# Nanobody mutations against ABC-three component system middle component 6

The surface covered by this nanobody was largely helical, bordered by short strands and loops, and mixed aromatic and aliphatic side chains with polar ones. It belonged to ABC-three component system middle component 6 from Lactiplantibacillus plantarum, and the sequence used may represent only one domain.

Target sequence: MMLLVNKATRPENTIYHIAALINDVINNSCEGIDFSSLYKVIINKFYDKQQLNSTSYMLALDFLFLVNKINIDKEGKIYVSQKNENN

Starting nanobody (VHH, 124 residues): QVQLQESGGGLVQAGGSLRLSCAASGRTDSTSAVGWFRQAPGKEREFVATVGWRSDFTVYADFVKGRFTLSRDNAKNMVYLQMNSLKPEDTAVYYCGASRRLLFALLAAGYDYWGQGTQVTVSS

Predicted complex (target, then binder):
Amino acid sequence: MMLLVNKATRPENTIYHIAALINDVINNSCEGIDFSSLYKVIINKFYDKQQLNSTSYMLALDFLFLVNKINIDKEGKIYVSQKNENN
Amino acid sequence: QVQLQESGGGLVQAGGSLRLSCAASGRTDSTSAVGWFRQAPGKEREFVATVGWRSDFTVYADFVKGRFTLSRDNAKNMVYLQMNSLKPEDTAVYYCGASRRLLFALLAAGYDYWGQGTQVTVSS
């Protein structure tokens, strides 16, 4: 459940927290970053000695797409969504 | 359009192994991910594992816990699910699905094409 938070979930492992970390990294990128490289960056930068659950990472990306913060191309490169000039 | 055909299912004793295959054909150049899902009687289709079609990113459901390994053979347009240490609760019809986007890869709804499924039955 993307929005579900319970007592067993540490704050750093919530979808909201992971999404915020992803957003921080991609906003500082000059170009798109592939799916796997971004996962490794998040782990190395914010999850020292602990693994990031890969399903939580994917759900955080899905959340960011749903709120129009990111897009992903067919090669798996993730970009910050730009405002649609025709919307 | 992409056509998918699963194979390799069967009956196996608990603790045993099976290797499922998913053959992809048609216009696979638009495919971004191939995933395995399973469905037991009376249950919804459940995510098992997925791999990027053009990347090495692989995700496994938590219940897999290292028992299953997903691999890809680009030359043959094949994706394999090696299932080890099988348990009776792994009994299900296993489906491979193909998605044109990497998003929503943990959800059945994120997949555009499906095979017919292959039965896996694990006896105690």

Numbering is sequential along each chain and follows no antibody scheme. Every structure and binding effect described here was computed, and none was measured.

At the start, the binder's CDR2 residues F57 and V59 and CDR3 residues L102, L103, F104 and L106 lay against the target. Binder S32 and R54 hydrogen-bonded to the backbone of target K74, and binder framework residue D62 to target N53. A script chose the mutations, all in the binder, and applied each set to the running best, initially the starting sequence.

## F57T+V59M

The modeled complex suggested that F57T+V59M greatly loosened binding relative to the starting nanobody. Binder F57 had rested against target F35, S36, Y39, Y57 and M58, and binder V59 against target S54, T55 and M58. The variant could not be placed reliably. Threonine probably covered too little of the aromatic patch, although the longer methionine may also have interfered.

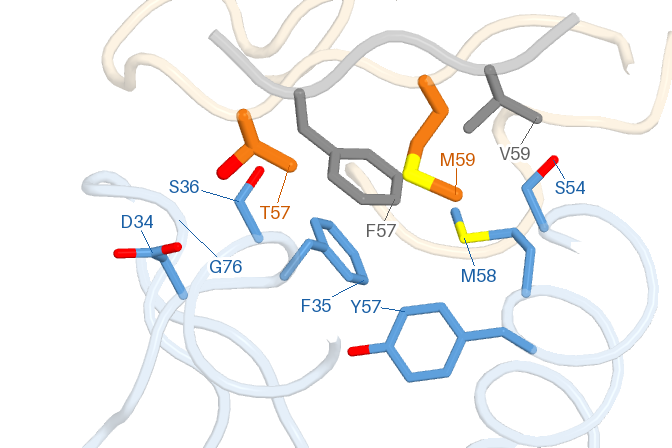
F57T+V59M near target F35, S36, S54 and M58, with old side chains in gray, new ones in orange and target residues in blue. Each close-up shows one of several predicted models, with close polar atoms joined by dashes; the text counts only contacts that most of the models share.

## S32K+F57S

The S32K+F57S variant was expected to bind far less tightly than the running best. In CDR1, lysine replaced the serine that had bonded to the backbone of target K74, while serine replaced the CDR2 ring beside target F35 and Y39. No dependable complex emerged, and either loss could have been responsible.

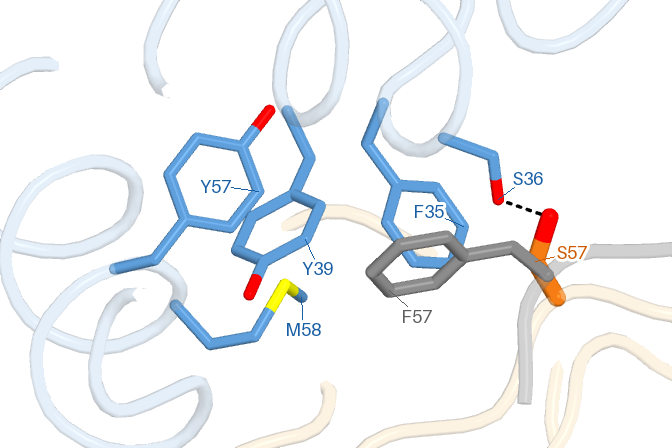
F57S with target F35, S36, Y39, Y57 and M58.

## F57V+F104I

F57V+F104I was predicted to lose much of its affinity. Binder F104 had lain against target D62, F65 and L66, with its backbone hydrogen-bonded to that aspartate. Both replacements were hydrophobic, yet the binding position became uncertain. Branched aliphatic side chains seemed a poor substitute for a flat ring at one or both sites.

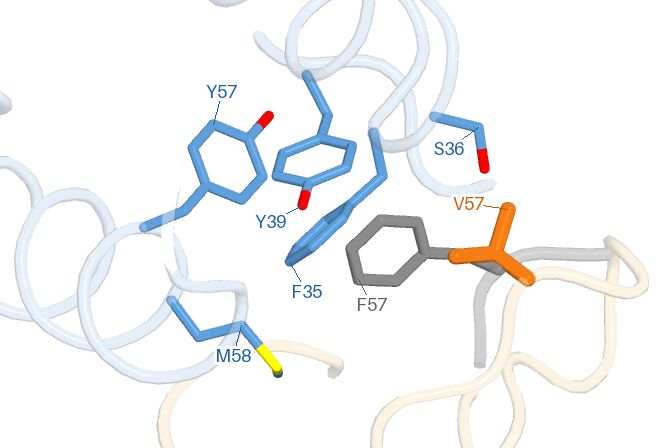
Overlay of F57V with target F35, S36, Y39, Y57 and M58.

## S55Q+R101Q

Modeling suggested that S55Q+R101Q tightened binding, and it became the running best. Binder S55 had made no stable contact, whereas the longer Q55 reached target D34 and hydrogen-bonded to the backbone of target F35. In CDR3, R101 had only grazed target F65, and Q101 had no lasting partner. Binder L103 also picked up target L61. The added reach at 55 was a plausible cause, but the two mutations were not separated.

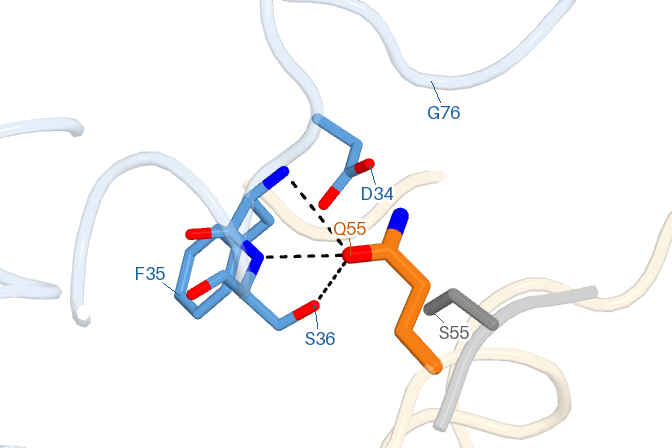
S55Q with target D34, F35, S36 and G76.

## F104S

The F104S variant was expected to bind much more weakly than the running best. Removing this ring from target D62, F65 and L66 was enough to leave the complex without a reliable arrangement. A small hydroxyl side chain presumably could not cover the nonpolar face of that helix.

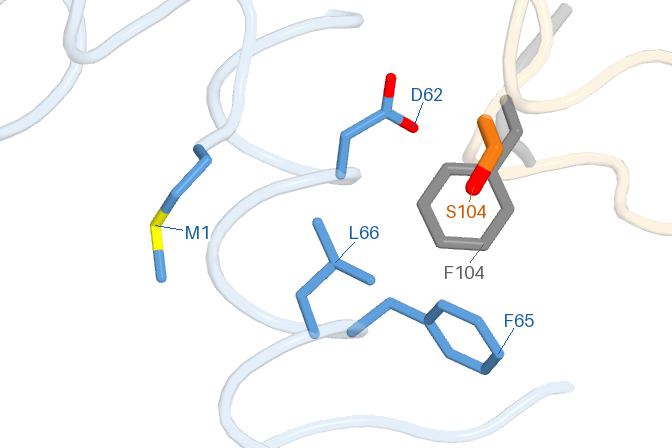
F104S with target M1, D62, F65 and L66.

## L102P+F104D

L102P+F104D was predicted to suffer a large drop in affinity. Binder L102 had leaned on target F35, and binder F104 on the helix carrying target D62. The variant had no trustworthy placement. Aspartate would have brought a negative charge near that acidic residue, and proline may have constrained CDR3, though losing the ring could have sufficed.

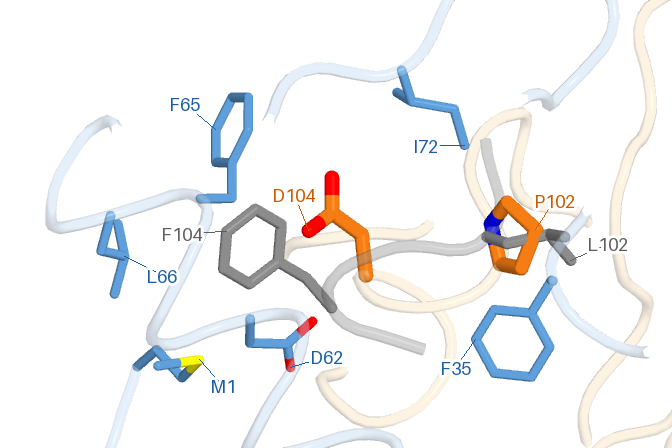
Overlay of L102P+F104D with target F35, D62, F65, L66 and I72.

## V59H+L106N

The modeled complex suggested that V59H+L106N left binding about unchanged, and the running best was kept. Binder V59 had touched target S54, T55 and M58, and binder L106 target T55, M58 and L59. With polar replacements, the nanobody sat differently: H59 had no stable partner and N106 only brushed target I72. The similar outcome therefore did not show that the original arrangement tolerated these residues.

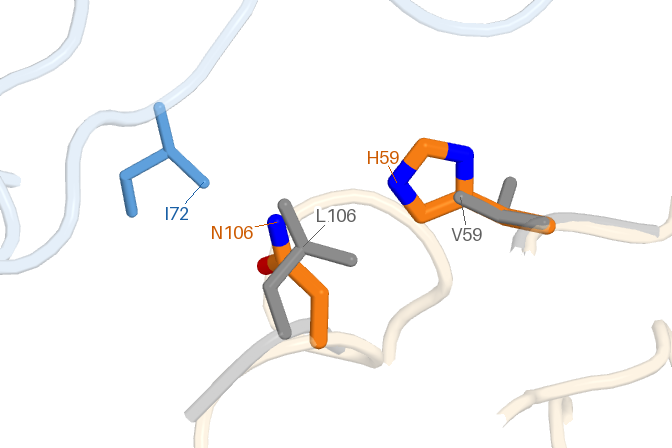
Overlay of V59H+L106N with target I72.

## L103D+A105H

The L103D+A105H variant was expected to bind far less tightly than the running best. In CDR3, L103 had nestled against target L61, F65 and I72, while A105 had scarcely reached target M58. No convincing complex formed. Burying a carboxylate among those hydrophobic residues would probably have been costly, although histidine's contribution remained unknown.

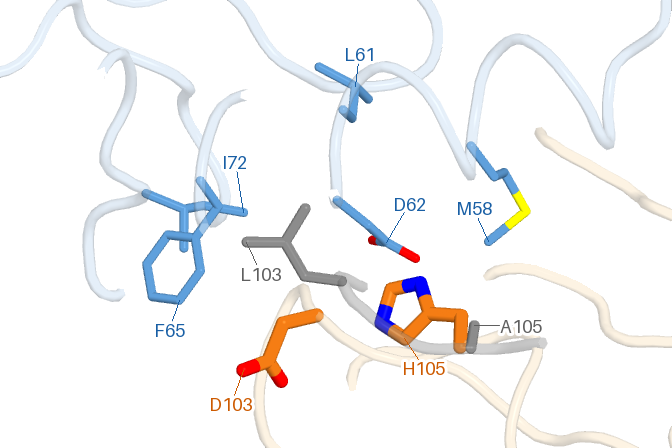
Overlay of L103D+A105H with target M58, L61, F65 and I72.

## L103Q+F104I

A steep loss of affinity was predicted for L103Q+F104I. The original binder residues had together covered target L61, D62, F65, L66 and I72, and their replacements gave no reliable placement. Even an uncharged polar side chain may have been unsuitable at 103, but the simultaneous loss of the ring at 104 prevented a firm conclusion.

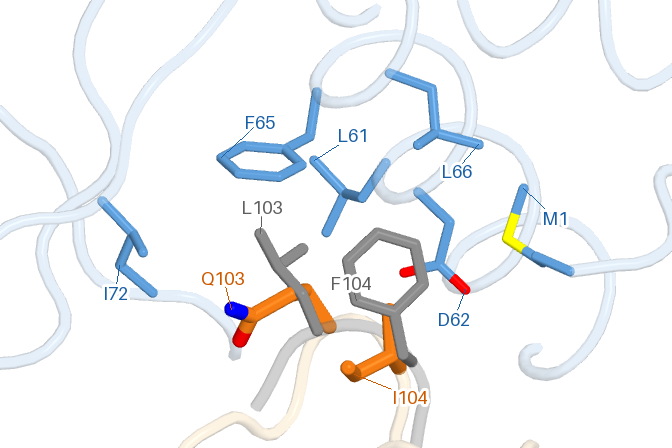
Overlay of L103Q+F104I with target L61, D62, F65, L66 and I72.

## Q55M

In the modeled complex, Q55M made little difference to binding, and glutamine was retained. Methionine gave up the contact with target D34 and the hydrogen bond to the backbone of target F35, settling against F35 instead. Binder L103 lost target L61. Nonpolar contact apparently compensated, so that hydrogen bond did not look essential.

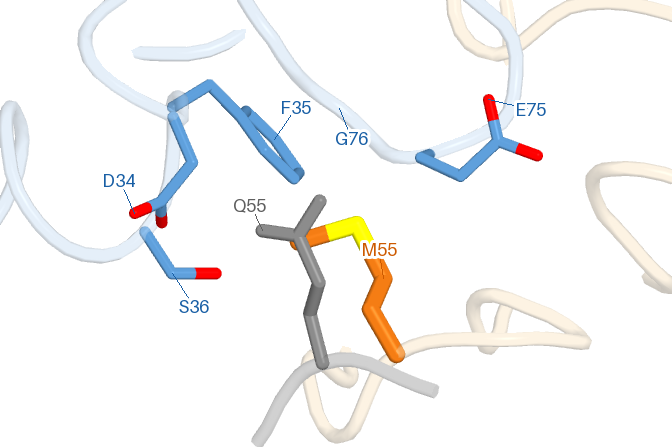
Q55M with target D34, F35, S36, E75 and G76.

## F57P

The F57P variant was expected to bind less tightly than the running best. In this comparison, binder F57 contacted only target F35, and proline did the same, so the contacts did not explain the decline. Proline's smaller surface or its restriction of the CDR2 backbone may have mattered.

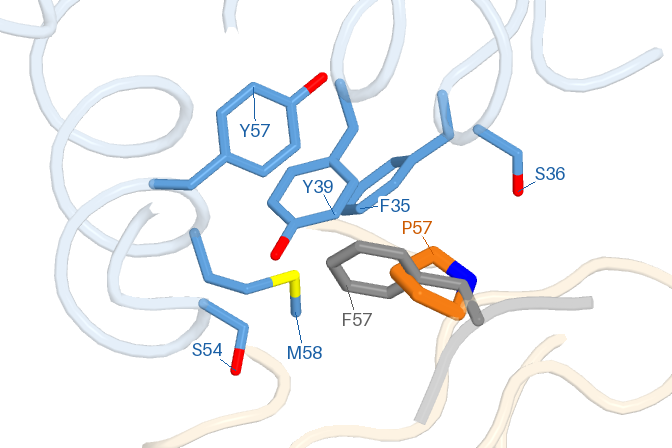
F57P with target F35, S36, Y39, S54, Y57 and M58.

## G52Y

G52Y was predicted to gain a great deal of affinity, and it became the running best, carrying S55Q+R101Q with it. Glycine at this CDR2 position had made no stable contact, whereas tyrosine lay against target F35 and M58. Binder Q55 gained a hydrogen bond to target D34 and contacts with target F35 and S36, while binder V59 lost target M58. The ring probably filled unused space beside two hydrophobic side chains and helped seat the loop.

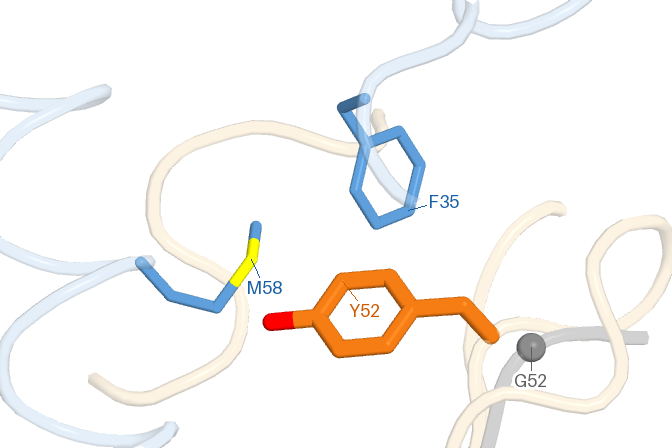
G52Y with target F35 and M58.

## F104P

The modeled complex suggested that F104P loosened binding sharply. Proline still touched target D62 and F65 but no longer reached target L66. Lacking an amide hydrogen, it also lost the backbone bond to target D62, which bonded instead to the backbones of binder A105 and L106. Binder V59 regained target M58, and binder Q55 lost its bond to target D34. The substitute contacts apparently could not make up for the aromatic ring.

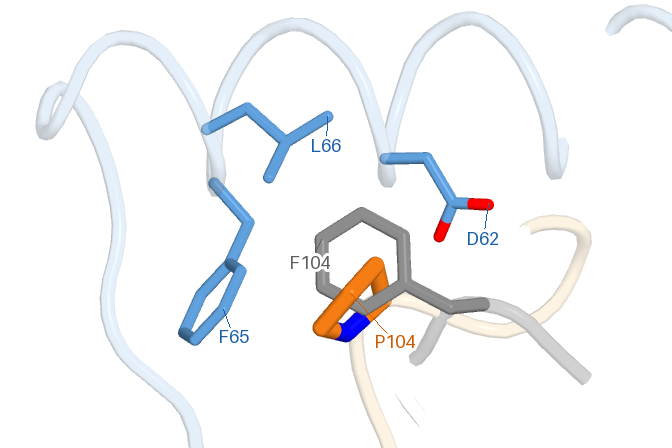
F104P with target D62, F65 and L66.

## F104S in the Y52 background

With Y52 present, the F104S variant was again expected to bind far less tightly than the running best. This time serine could be seen keeping the backbone hydrogen bond to target D62, while the side-chain contacts with target D62, F65 and L66 disappeared. That pointed to the ring's packing as a major contribution at this position.

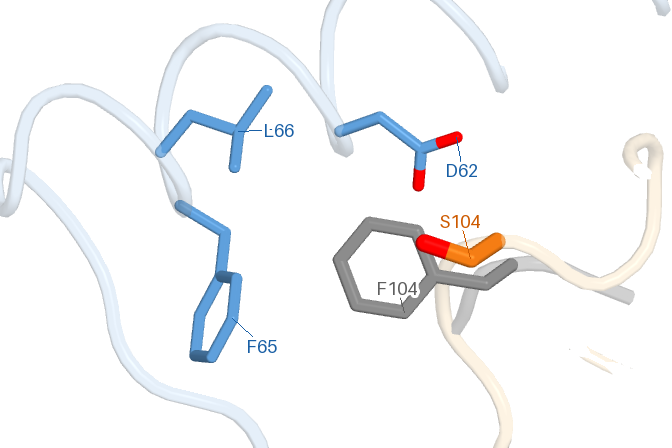
F104S in the Y52 background, with target D62, F65 and L66.

## Y52L+L107V

Y52L+L107V was predicted to lose affinity. Leucine at 52 still reached target F35 and M58, and neither leucine nor valine at CDR3 position 107 had a stable partner. Binder Q55 lost its bond to target D34 and its contact with target S36, while binder V59 regained target M58. Tyrosine may have supported CDR2 better than leucine, though an indirect effect of L107V could not be excluded.

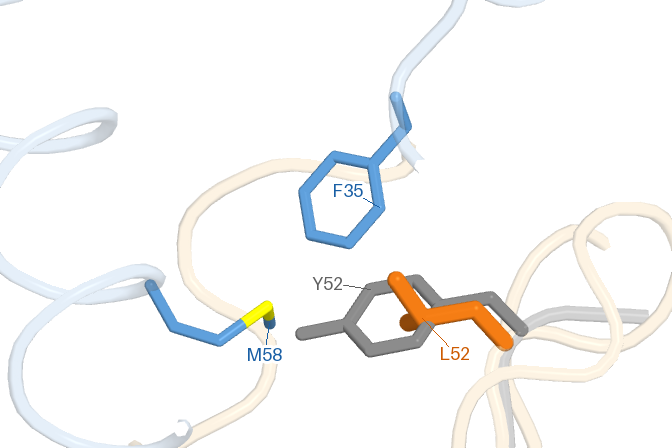
Y52L with target F35 and M58.

## F57V+F104I in the Y52 background

Modeling suggested that F57V+F104I also greatly weakened binding in this background. Binder F57 had covered target F35, S36, Y39 and M58, but valine kept only F35. Isoleucine at 104 preserved the backbone bond and the contacts with target D62, F65 and L66. Binder Q55 lost its bond to target D34 and its contact with target S36, and binder L103 lost target L61. The visible damage centered on CDR2, but isoleucine could have fitted less well despite touching the same residues.

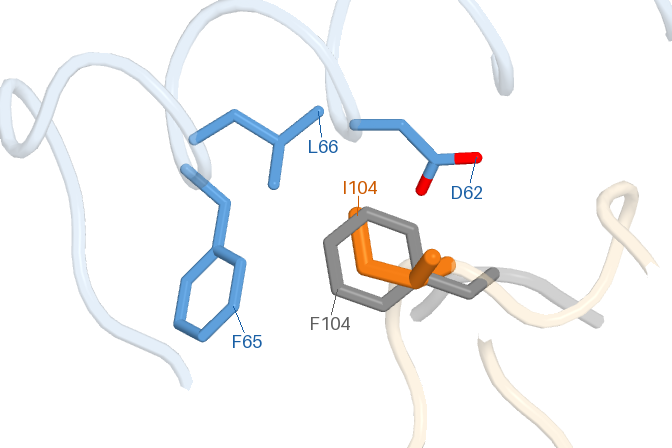
F104I with target D62, F65 and L66.

## V59S+L106N

The V59S+L106N variant was expected to bind much less tightly than the running best. Binder V59 had contacted target S54 and T55, and binder L106 target T55, M58 and L59. The nanobody shifted, leaving S59 without a stable partner and N106 skimming target N71 and I72. Both designs with polar residues at these positions had moved, suggesting that the hydrophobic pair helped fix the orientation. Their different outcomes could have reflected the residue at 59 or the stronger predicted binding of this running best.

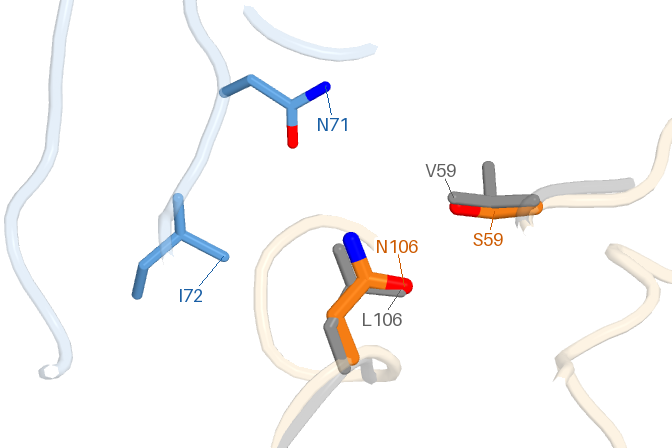
Overlay of V59S+L106N with target N71 and I72.

## W53Y+A105L

W53Y+A105L was predicted to gain affinity, and it became the running best. Neither CDR2 position 53 nor CDR3 position 105 made a stable target contact before or after, and binder L103 lost target L61. The contacts thus offered no explanation. An effect on loop shape was possible, but neither mutation was tested alone.

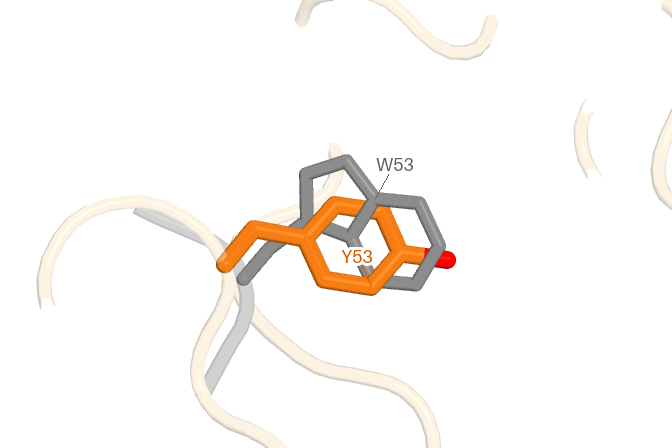
W53Y, with no target residue close enough to be drawn.

## The final design and what the target favored

The best design overall combined G52Y+W53Y+S55Q+R101Q+A105L. It formed a confidently modeled interface and was predicted to bind far more tightly than the starting nanobody.

Final sequence: QVQLQESGGGLVQAGGSLRLSCAASGRTDSTSAVGWFRQAPGKEREFVATVYYRQDFTVYADFVKGRFTLSRDNAKNMVYLQMNSLKPEDTAVYYCGASRQLLFLLLAAGYDYWGQGTQVTVSS

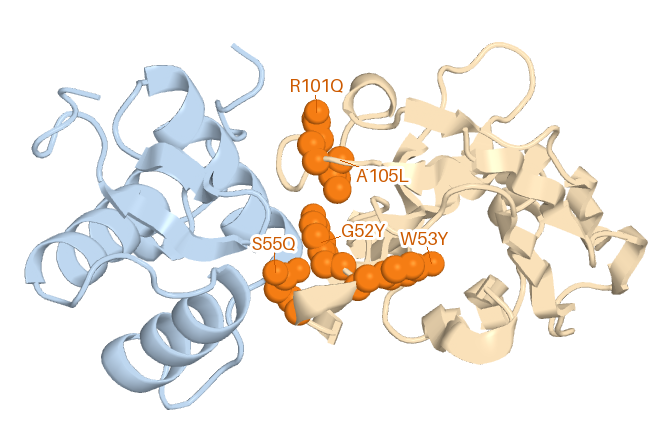
The whole final complex, with the target in pale blue, the binder in pale orange and side chains that differ from the start as orange spheres.

The predictions favored aromatic coverage of two target patches. Around target F35 and M58, they favored tyrosine at binder position 52 and phenylalanine at 57, the latter extending to target S36 and Y39. Against target D62, F65 and L66, they favored phenylalanine at binder position 104, with a backbone free to hydrogen-bond to that aspartate. Each of these positions was supported by single mutations.

Evidence for the surrounding aliphatic residues came only from paired mutations. The predictions favored keeping binder L102 on target F35 and I72, binder L103 on target F65 and I72, and binder V59 and L106 along the helix carrying target T55. At the rim, binder Q55 hydrogen-bonded to target D34 and the backbone of target E75, although methionine had served about as well before Y52 was introduced.

The predictions argued against small residues or proline at binder positions 57 and 104 and, less firmly, against leucine at 52, polar or charged residues at 103, and polar replacements at 59 and 106 together.